Researcher: What surface does the binder cover on this HEPN domain-containing protein from Actinomycetes?

The target sequence is: MPVDDLIRRVAVDRLELSATHLSAADHLLRESRFRMCVGRFYYAMYHVARAAAFVAFRGDDYERHAVLPQNLPSDLRDVDALSQDLQFARLLRNDADYDPYPASDQVWEADARGLSATASSFCAVVEQFVRSELESGI

The starting minibinder is: SEIIELGKKILKKVQERYGDDDDDDDDDDENELFELFFDYVWDLLNSDDLDDEDQEILEGIKELADEQGISYRQQAYQIFREVMAELRQ

Folding the sequences together gives this model.
């Protein structure tokens, strides 16, 4: 299989996975499952960012969560802001997973709604970049 | 601006608390600074016994967040982004 075809298939699969997480996060948000949707919003951002790294670096995608934000493709508009958005989302997801207190889910509402806006914008911008790169590679 | 000045105060506290930890990497990358910035801010948000300067910083974060109708975590993130943008210029 040609390398470009493999890169395309992997990138598209990651876009689909990102969209699946985003849809799940939106569903959880509508059900007021605020703490849980934080993780889904983060994974939506993570997978579309991996797709972007994968196409830009021809197979390198920085799968580790801590490393990916520093290695977003430099051709992305406002890449420093996107990097910081991903880092912040990772921080929120870590808090949601590791907070030992059984705090009411309601205390997460403001964070979840803010992250929903951030994740939606991030995923739209980065997916557009990925699809543009795939078209140029044809 | 008030957000940038508060961000500079937070960075100064971060340097005072963590700044002698430079033992393996010459790269003072923004990702490491992000982690230290938020370690400090999270400690402020979870502490009930702060000195006067830390208390002023915490109250600054809360006042700005309340004015904007956003969470304290979201406000801290906005402060980080604005002060880092200022320092890049």

Modeller: A helical face, where the target's Phe88, Leu91 and Leu92 form a hydrophobic patch bordered by polar residues, including Gln84, Asp85, Asp95 and Asp111. The binder meets it mainly with its second and fourth helices. All structures and binding outcomes here are predictions, with no measured affinities behind them.

Researcher: Each variant is compared with the reference, the best design so far. What does mutating binder Asn31 to Ile do?

Modeller: Asn31, on the second helix, lies against the target's Gln70 and Gln87. The variant is a poorer predicted binder, with no reliable placement on the target. A branched hydrocarbon probably suits these polar neighbours less than a small amide does.

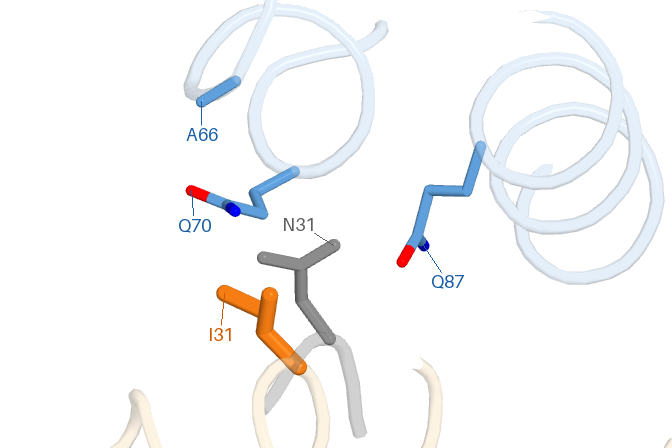
Binder Asn31 to Ile near target Gln70 and Gln87, with the old side chain gray, the new one orange and target residues blue. Dashes in these pictures mark polar contacts in a single prediction; the text goes by what most predictions agree on, which may be fewer bonds.

Researcher: And Tyr77 to Val, on the binder's fourth helix?

Modeller: The tyrosine rests on target Gln84, Asp85 and Phe88, hydrogen bonding to the backbone of the first two and to the Asp85 side chain. The modelled interface deteriorates, and the pose becomes uncertain. Valine may be too short to reach Phe88, and it favors helices less.

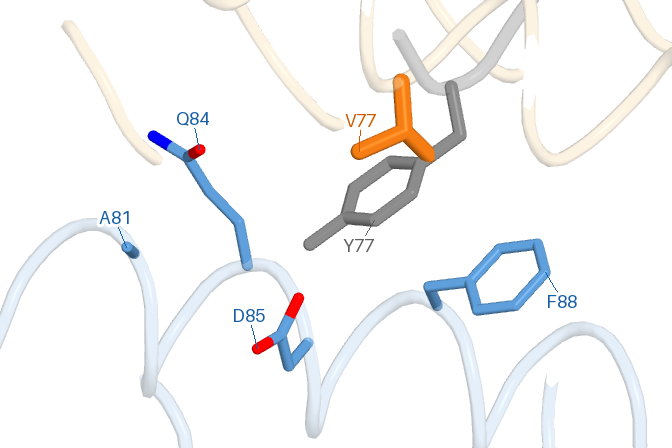
Binder Tyr77 to Val beside target Gln84, Asp85 and Phe88.

Researcher: What about binder Arg81 to Gln?

Modeller: This fourth-helix arginine touches target Ala81, hydrogen bonds to Gln84 and forms a salt bridge with Asp85. Glutamine gives a poorer predicted binder that cannot be placed with confidence. Shorter and neutral, it presumably cannot replace the charge pairing.

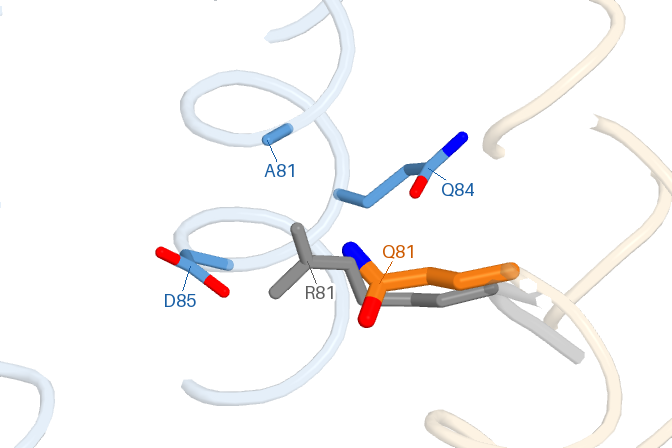
Binder Arg81 to Gln, laid onto the earlier pose, near target Ala81, Gln84 and Asp85.

Researcher: How does binder Gln74 to Phe fare?

Modeller: Gln74, also on the fourth helix, touches only target Phe88. The modelled interface improves, and this becomes the reference. The ring keeps Phe88 and reaches the target's Asp111, Gly114 and Leu115, probably filling the room that glycine leaves by having no side chain. That apparently outweighs losing binder Trp42's hydrogen bond to target Asp95 and some packing by binder Arg81.

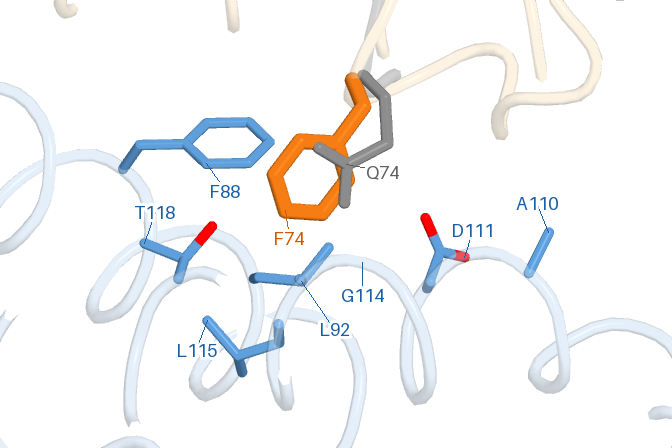
Binder Gln74 to Phe among target Phe88, Asp111, Gly114 and Leu115.

Researcher: Suppose the binder takes both Tyr77 to Glu and Arg81 to Glu.

Modeller: Tyr77 still touches target Gln84 and Phe88, and both residues bond to Asp85. This is a far poorer predicted binder, without a dependable pose. Placing carboxylates beside an aspartate likely turns attraction into repulsion, though the mutations' shares cannot be separated.

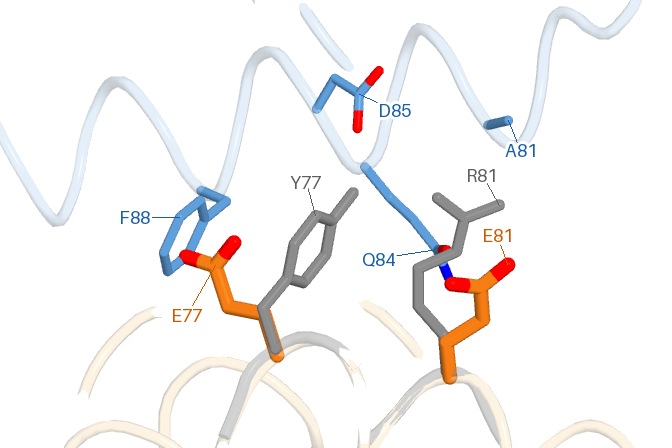
Binder Tyr77 to Glu and Arg81 to Glu, laid onto the earlier pose, near target Gln84, Asp85 and Phe88.

Researcher: And binder Glu35 to Val with Arg81 to Tyr?

Modeller: Glu35, on the second helix, pairs with target Arg90, and binder Arg81 pairs with target Asp85. The modelled interface deteriorates sharply, leaving no trustworthy arrangement. Neither replacement can form a salt bridge, but either mutation or both could be responsible.

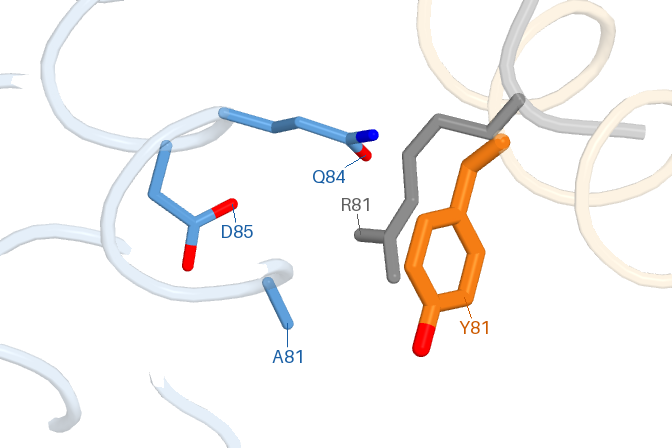
Binder Arg81 to Tyr beside target Ala81, Gln84 and Asp85.

Researcher: What happens with Phe74 to Asn and Gln78 to Glu, both on the binder's fourth helix?

Modeller: Phe74 sits among target Phe88, Asp111, Gly114 and Leu115, while Gln78 has no lasting contact. The result is a much poorer predicted binder whose position is unresolved. Losing the ring's packing seems the likelier cause, although added negative charge near an acidic surface could contribute.

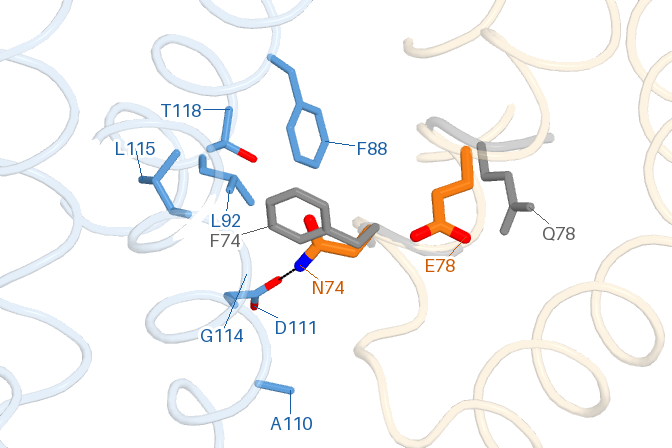
Binder Phe74 to Asn and Gln78 to Glu, with target Phe88, Asp111, Gly114 and Leu115.

Researcher: Now binder Phe34 to Ala with Ser71 to Leu?

Modeller: Phe34, on the second helix, covers target Gln87, Phe88 and Leu91. Ser71, in a loop, touches target Ala110 and hydrogen bonds to Asp111. The modelled interface deteriorates greatly, and no convincing pose emerges. Alanine gives up nonpolar surface and leucine replaces a hydroxyl with bulk, so either could account for it.

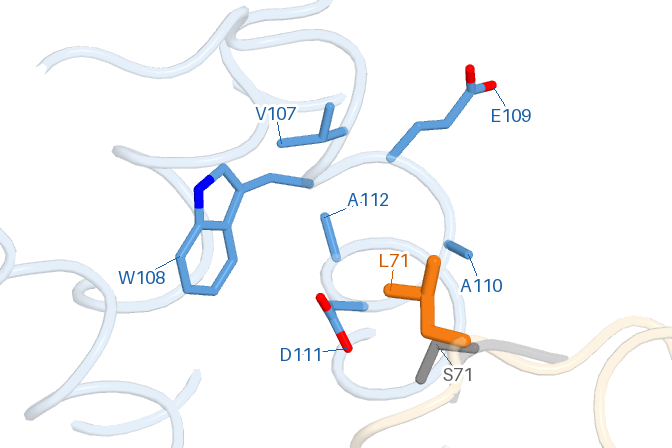
Binder Ser71 to Leu, laid onto the earlier pose, near target Ala110 and Asp111.

Researcher: What of binder Glu35 to Leu with Tyr77 to Leu?

Modeller: Glu35 has its salt bridge to target Arg90, and Tyr77 its hydrogen bonds to Gln84 and Asp85 and contact with Phe88. Together the mutations make a better predicted binder, and both enter the reference. Leu35 lies against target Gln87 and Leu91, while Leu77 retains Phe88. Binder Asn31 gains a hydrogen bond to target Gln70 and binder Arg81 one to the target's Ala81 backbone, though binder Phe34 loses Leu91.

Neither leucine can be credited alone, but the old polar bonds are evidently dispensable in this combination. Leucine reaches further than valine and suits helices better, which may explain their different outcomes at binder position 77.

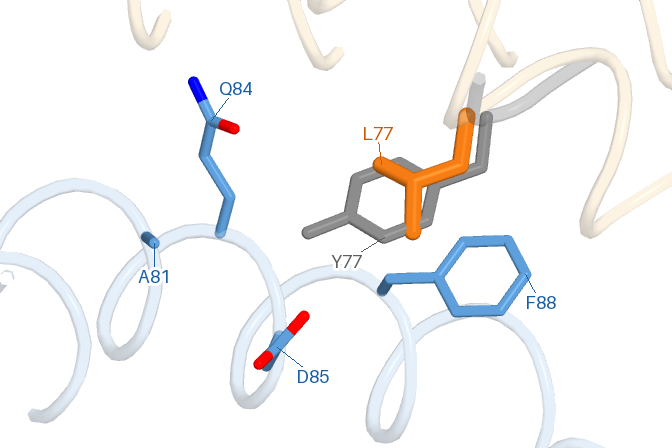
Binder Tyr77 to Leu near target Gln84, Asp85 and Phe88.

Researcher: What does binder Phe34 to Tyr do?

Modeller: The ring currently touches target Gln84, Gln87 and Phe88. With tyrosine the design is a far poorer predicted binder and has no credible pose. The added hydroxyl may be crowded or buried without a partner, but the contacts do not settle this.

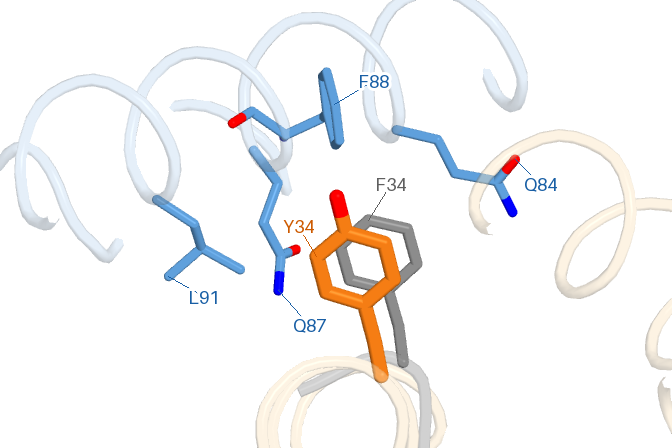
Binder Phe34 to Tyr beside target Gln84, Gln87 and Phe88.

Researcher: And Trp42 to Phe, on the binder's second helix?

Modeller: Trp42 now just leans on target Asp95. The modelled interface improves, so the mutation is carried forward. Phe42 touches target Leu91 as well as Asp95, binder Phe34 regains Leu91, and binder Asn46 gains a hydrogen bond to Asp95. The smaller ring probably lets the helix settle better against the target.

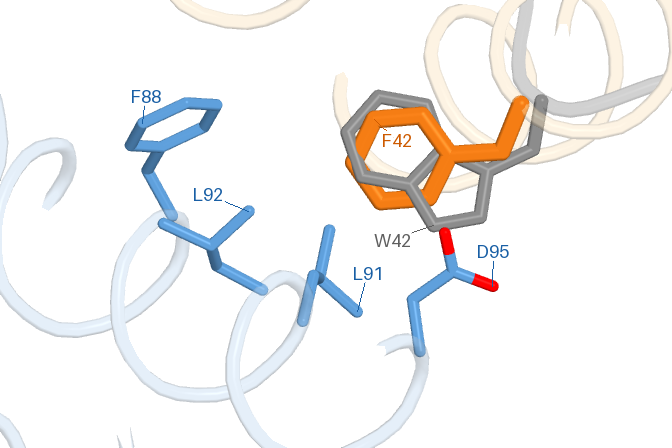
Binder Trp42 to Phe near target Leu91 and Asp95.

Researcher: How about binder Asp66 to Glu with Phe74 to Leu?

Modeller: Asp66, on the third helix, has no persistent target contact, whereas Phe74 spans target Phe88, Asp111, Gly114 and Leu115. The modelled interface deteriorates markedly. Glu66 also lacks a steady contact, Leu74 only grazes Phe88 and Gly114, and binder Phe34 loses target Leu91. Although the mutations are not separated, this suggests that position 74 needs a ring's size and shape as well as hydrophobicity.

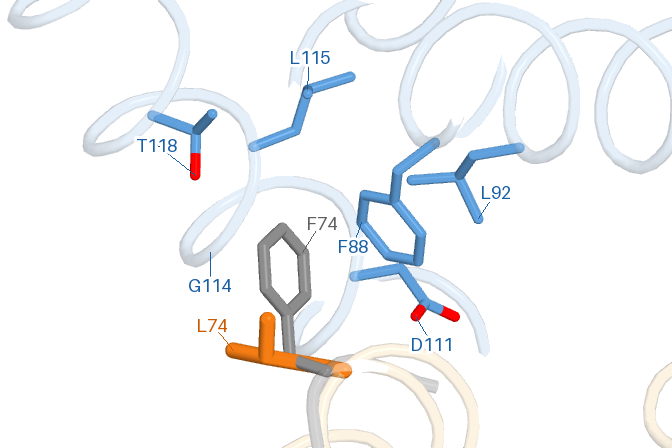
Binder Phe74 to Leu among target Phe88, Gly114 and Leu115.

Researcher: What about binder Leu35 to Val?

Modeller: Leu35 contacts target Gln87 and Leu91. Valine makes a poorer predicted binder. It merely brushes Gln87, while binder Phe34 loses target Leu91 and binder Arg81 loses its packing on Gln84. The shorter side chain seems unable to span the gap.

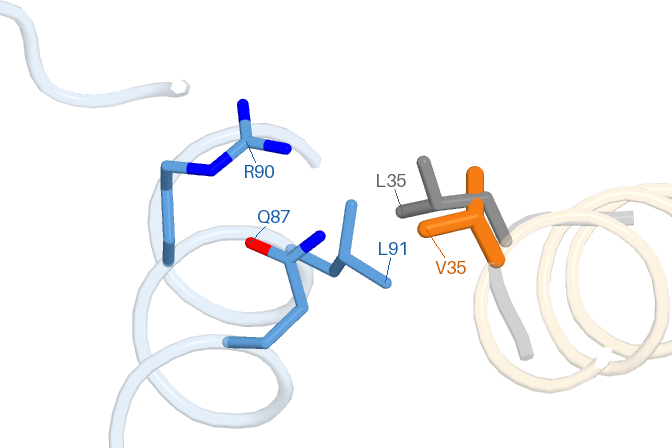
Binder Leu35 to Val beside target Gln87 and Leu91.

Researcher: And binder Asn46 to Arg?

Modeller: Asn46, on the second helix, hydrogen bonds to target Asp95. The modelled interface is about as good as before, so the reference stands. Arginine forms a salt bridge with Asp95, while binder Phe34 loses target Leu91. Binder Arg73 already pairs with that aspartate, so another positive charge may add little.

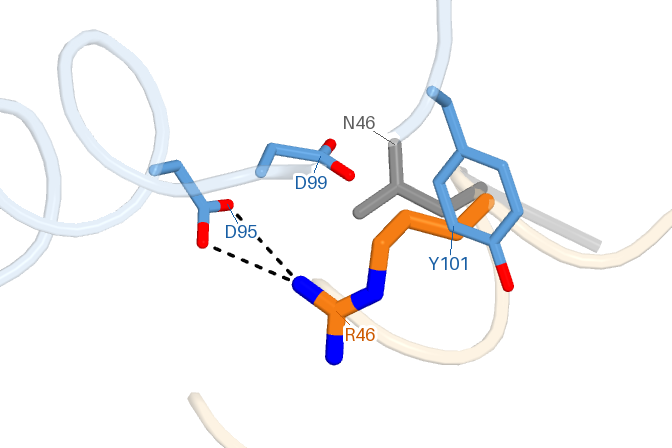
Binder Asn46 to Arg near target Asp95, Asp99 and Tyr101.

Researcher: What comes of binder Phe38 to Leu?

Modeller: Phe38, on the second helix, rests on target Phe88 and Leu91. The variant is a better predicted binder and becomes the reference. Leu38 keeps both partners, and binder Phe42 now reaches Phe88. However, binder Phe34 loses Phe88 and Leu91, and binder Glu30 loses its hydrogen bond to target Gln84. Less bulk may ease crowding, but the contacts alone do not explain the gain.

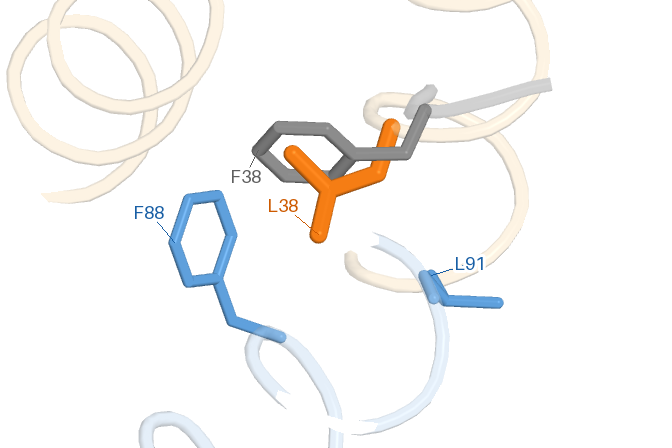
Binder Phe38 to Leu against target Phe88 and Leu91.

Researcher: And Arg73 to Asp, on the binder's fourth helix?

Modeller: Arg73 lies along target Phe88 and Trp108 and forms salt bridges with Asp95 and Asp111. The modelled interface deteriorates severely, and the binder's placement becomes unreliable. Aspartate probably repels those carboxylates, and it lacks the long stem that lies against the rings.

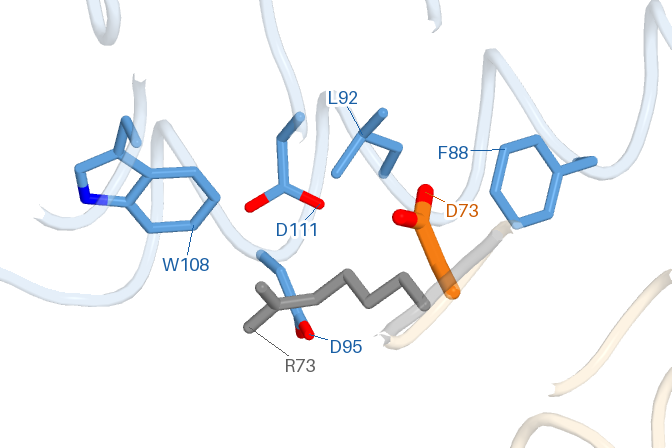
Binder Arg73 to Asp, laid onto the earlier pose, near target Phe88, Asp95, Trp108 and Asp111.

Researcher: What does binder Asn46 to Arg do with Leu38 in place?

Modeller: Asn46 still hydrogen bonds to target Asp95. The variant is neither a clearly better nor a clearly poorer predicted binder, and is not kept. A salt bridge replaces the hydrogen bond, apparently an even trade.

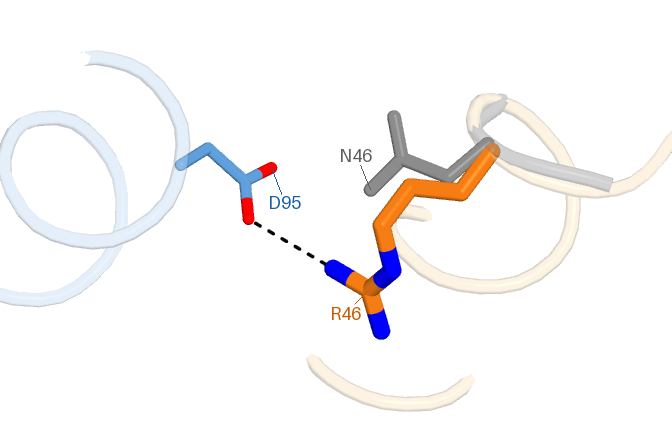
Binder Asn46 to Arg beside target Asp95.

Researcher: And binder Asp25 to Glu together with Asn46 to Arg?

Modeller: Asp25 sits in a loop without a steady target contact, and Asn46 bonds to target Asp95. The modelled interface is essentially unchanged in quality, so neither mutation is retained. Arg46 again pairs with Asp95, while Glu25 keeps the same charge and finds no regular partner.

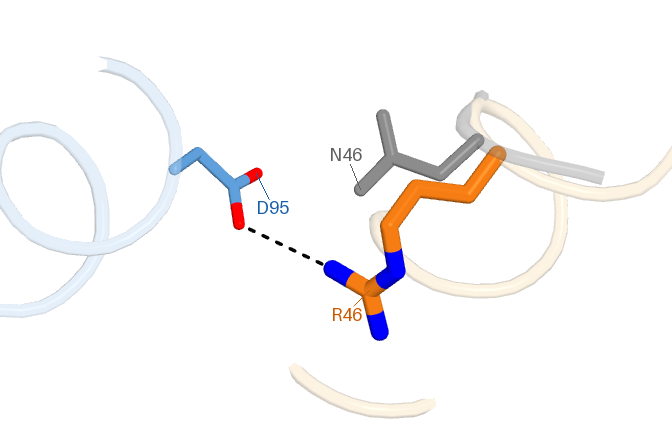
Binder Asn46 to Arg, in the variant with Asp25 to Glu, near target Asp95.

Researcher: Which design is best overall?

Modeller: The one carrying Glu35 to Leu, Phe38 to Leu, Trp42 to Phe, Gln74 to Phe and Tyr77 to Leu. It is a far better predicted binder than the start, with a confidently modelled interface.

Its sequence is: SEIIELGKKILKKVQERYGDDDDDDDDDDENELFLLFLDYVFDLLNSDDLDDEDQEILEGIKELADEQGISYRFQALQIFREVMAELRQ

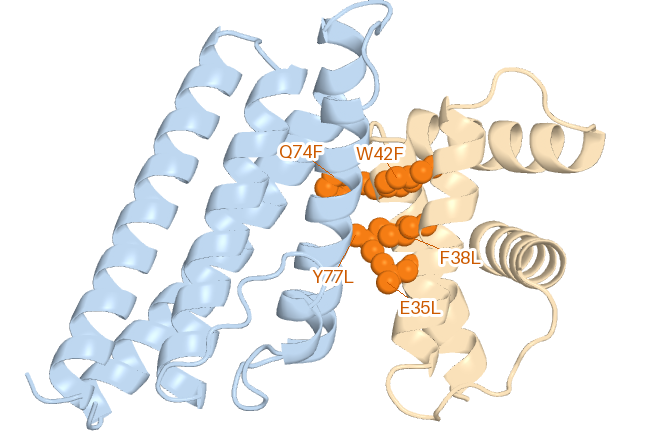
The final complex, with the target pale blue, the binder pale orange and side chains that differ from the start as orange spheres.

Researcher: So what does this target want from a binder?

Modeller: The predictions favor a closely fitted hydrophobic centre. Binder Leu38, Phe42, Phe74 and Leu77 surround target Phe88, with Leu38 and Phe42 also covering Leu91, and Phe74 extending to Gly114, Leu115 and Thr118. Size matters in both directions: binder position 74 favors a ring, 38 and 42 do better with less bulk than at the start, and 35 and 77 fare better with leucine than valine.

Around that centre, they favor binder Arg73 facing target Asp95 and Asp111, binder Arg81 facing Asp85, and binder Asn31 bonding to Gln70 and Gln87. Binder Ser71 bonds to target Asp111, though it is never varied alone, and position 46 accepts asparagine or arginine. The predictions argue against acidic side chains facing the target's aspartates, isoleucine at binder position 31, and tyrosine in place of binder Phe34.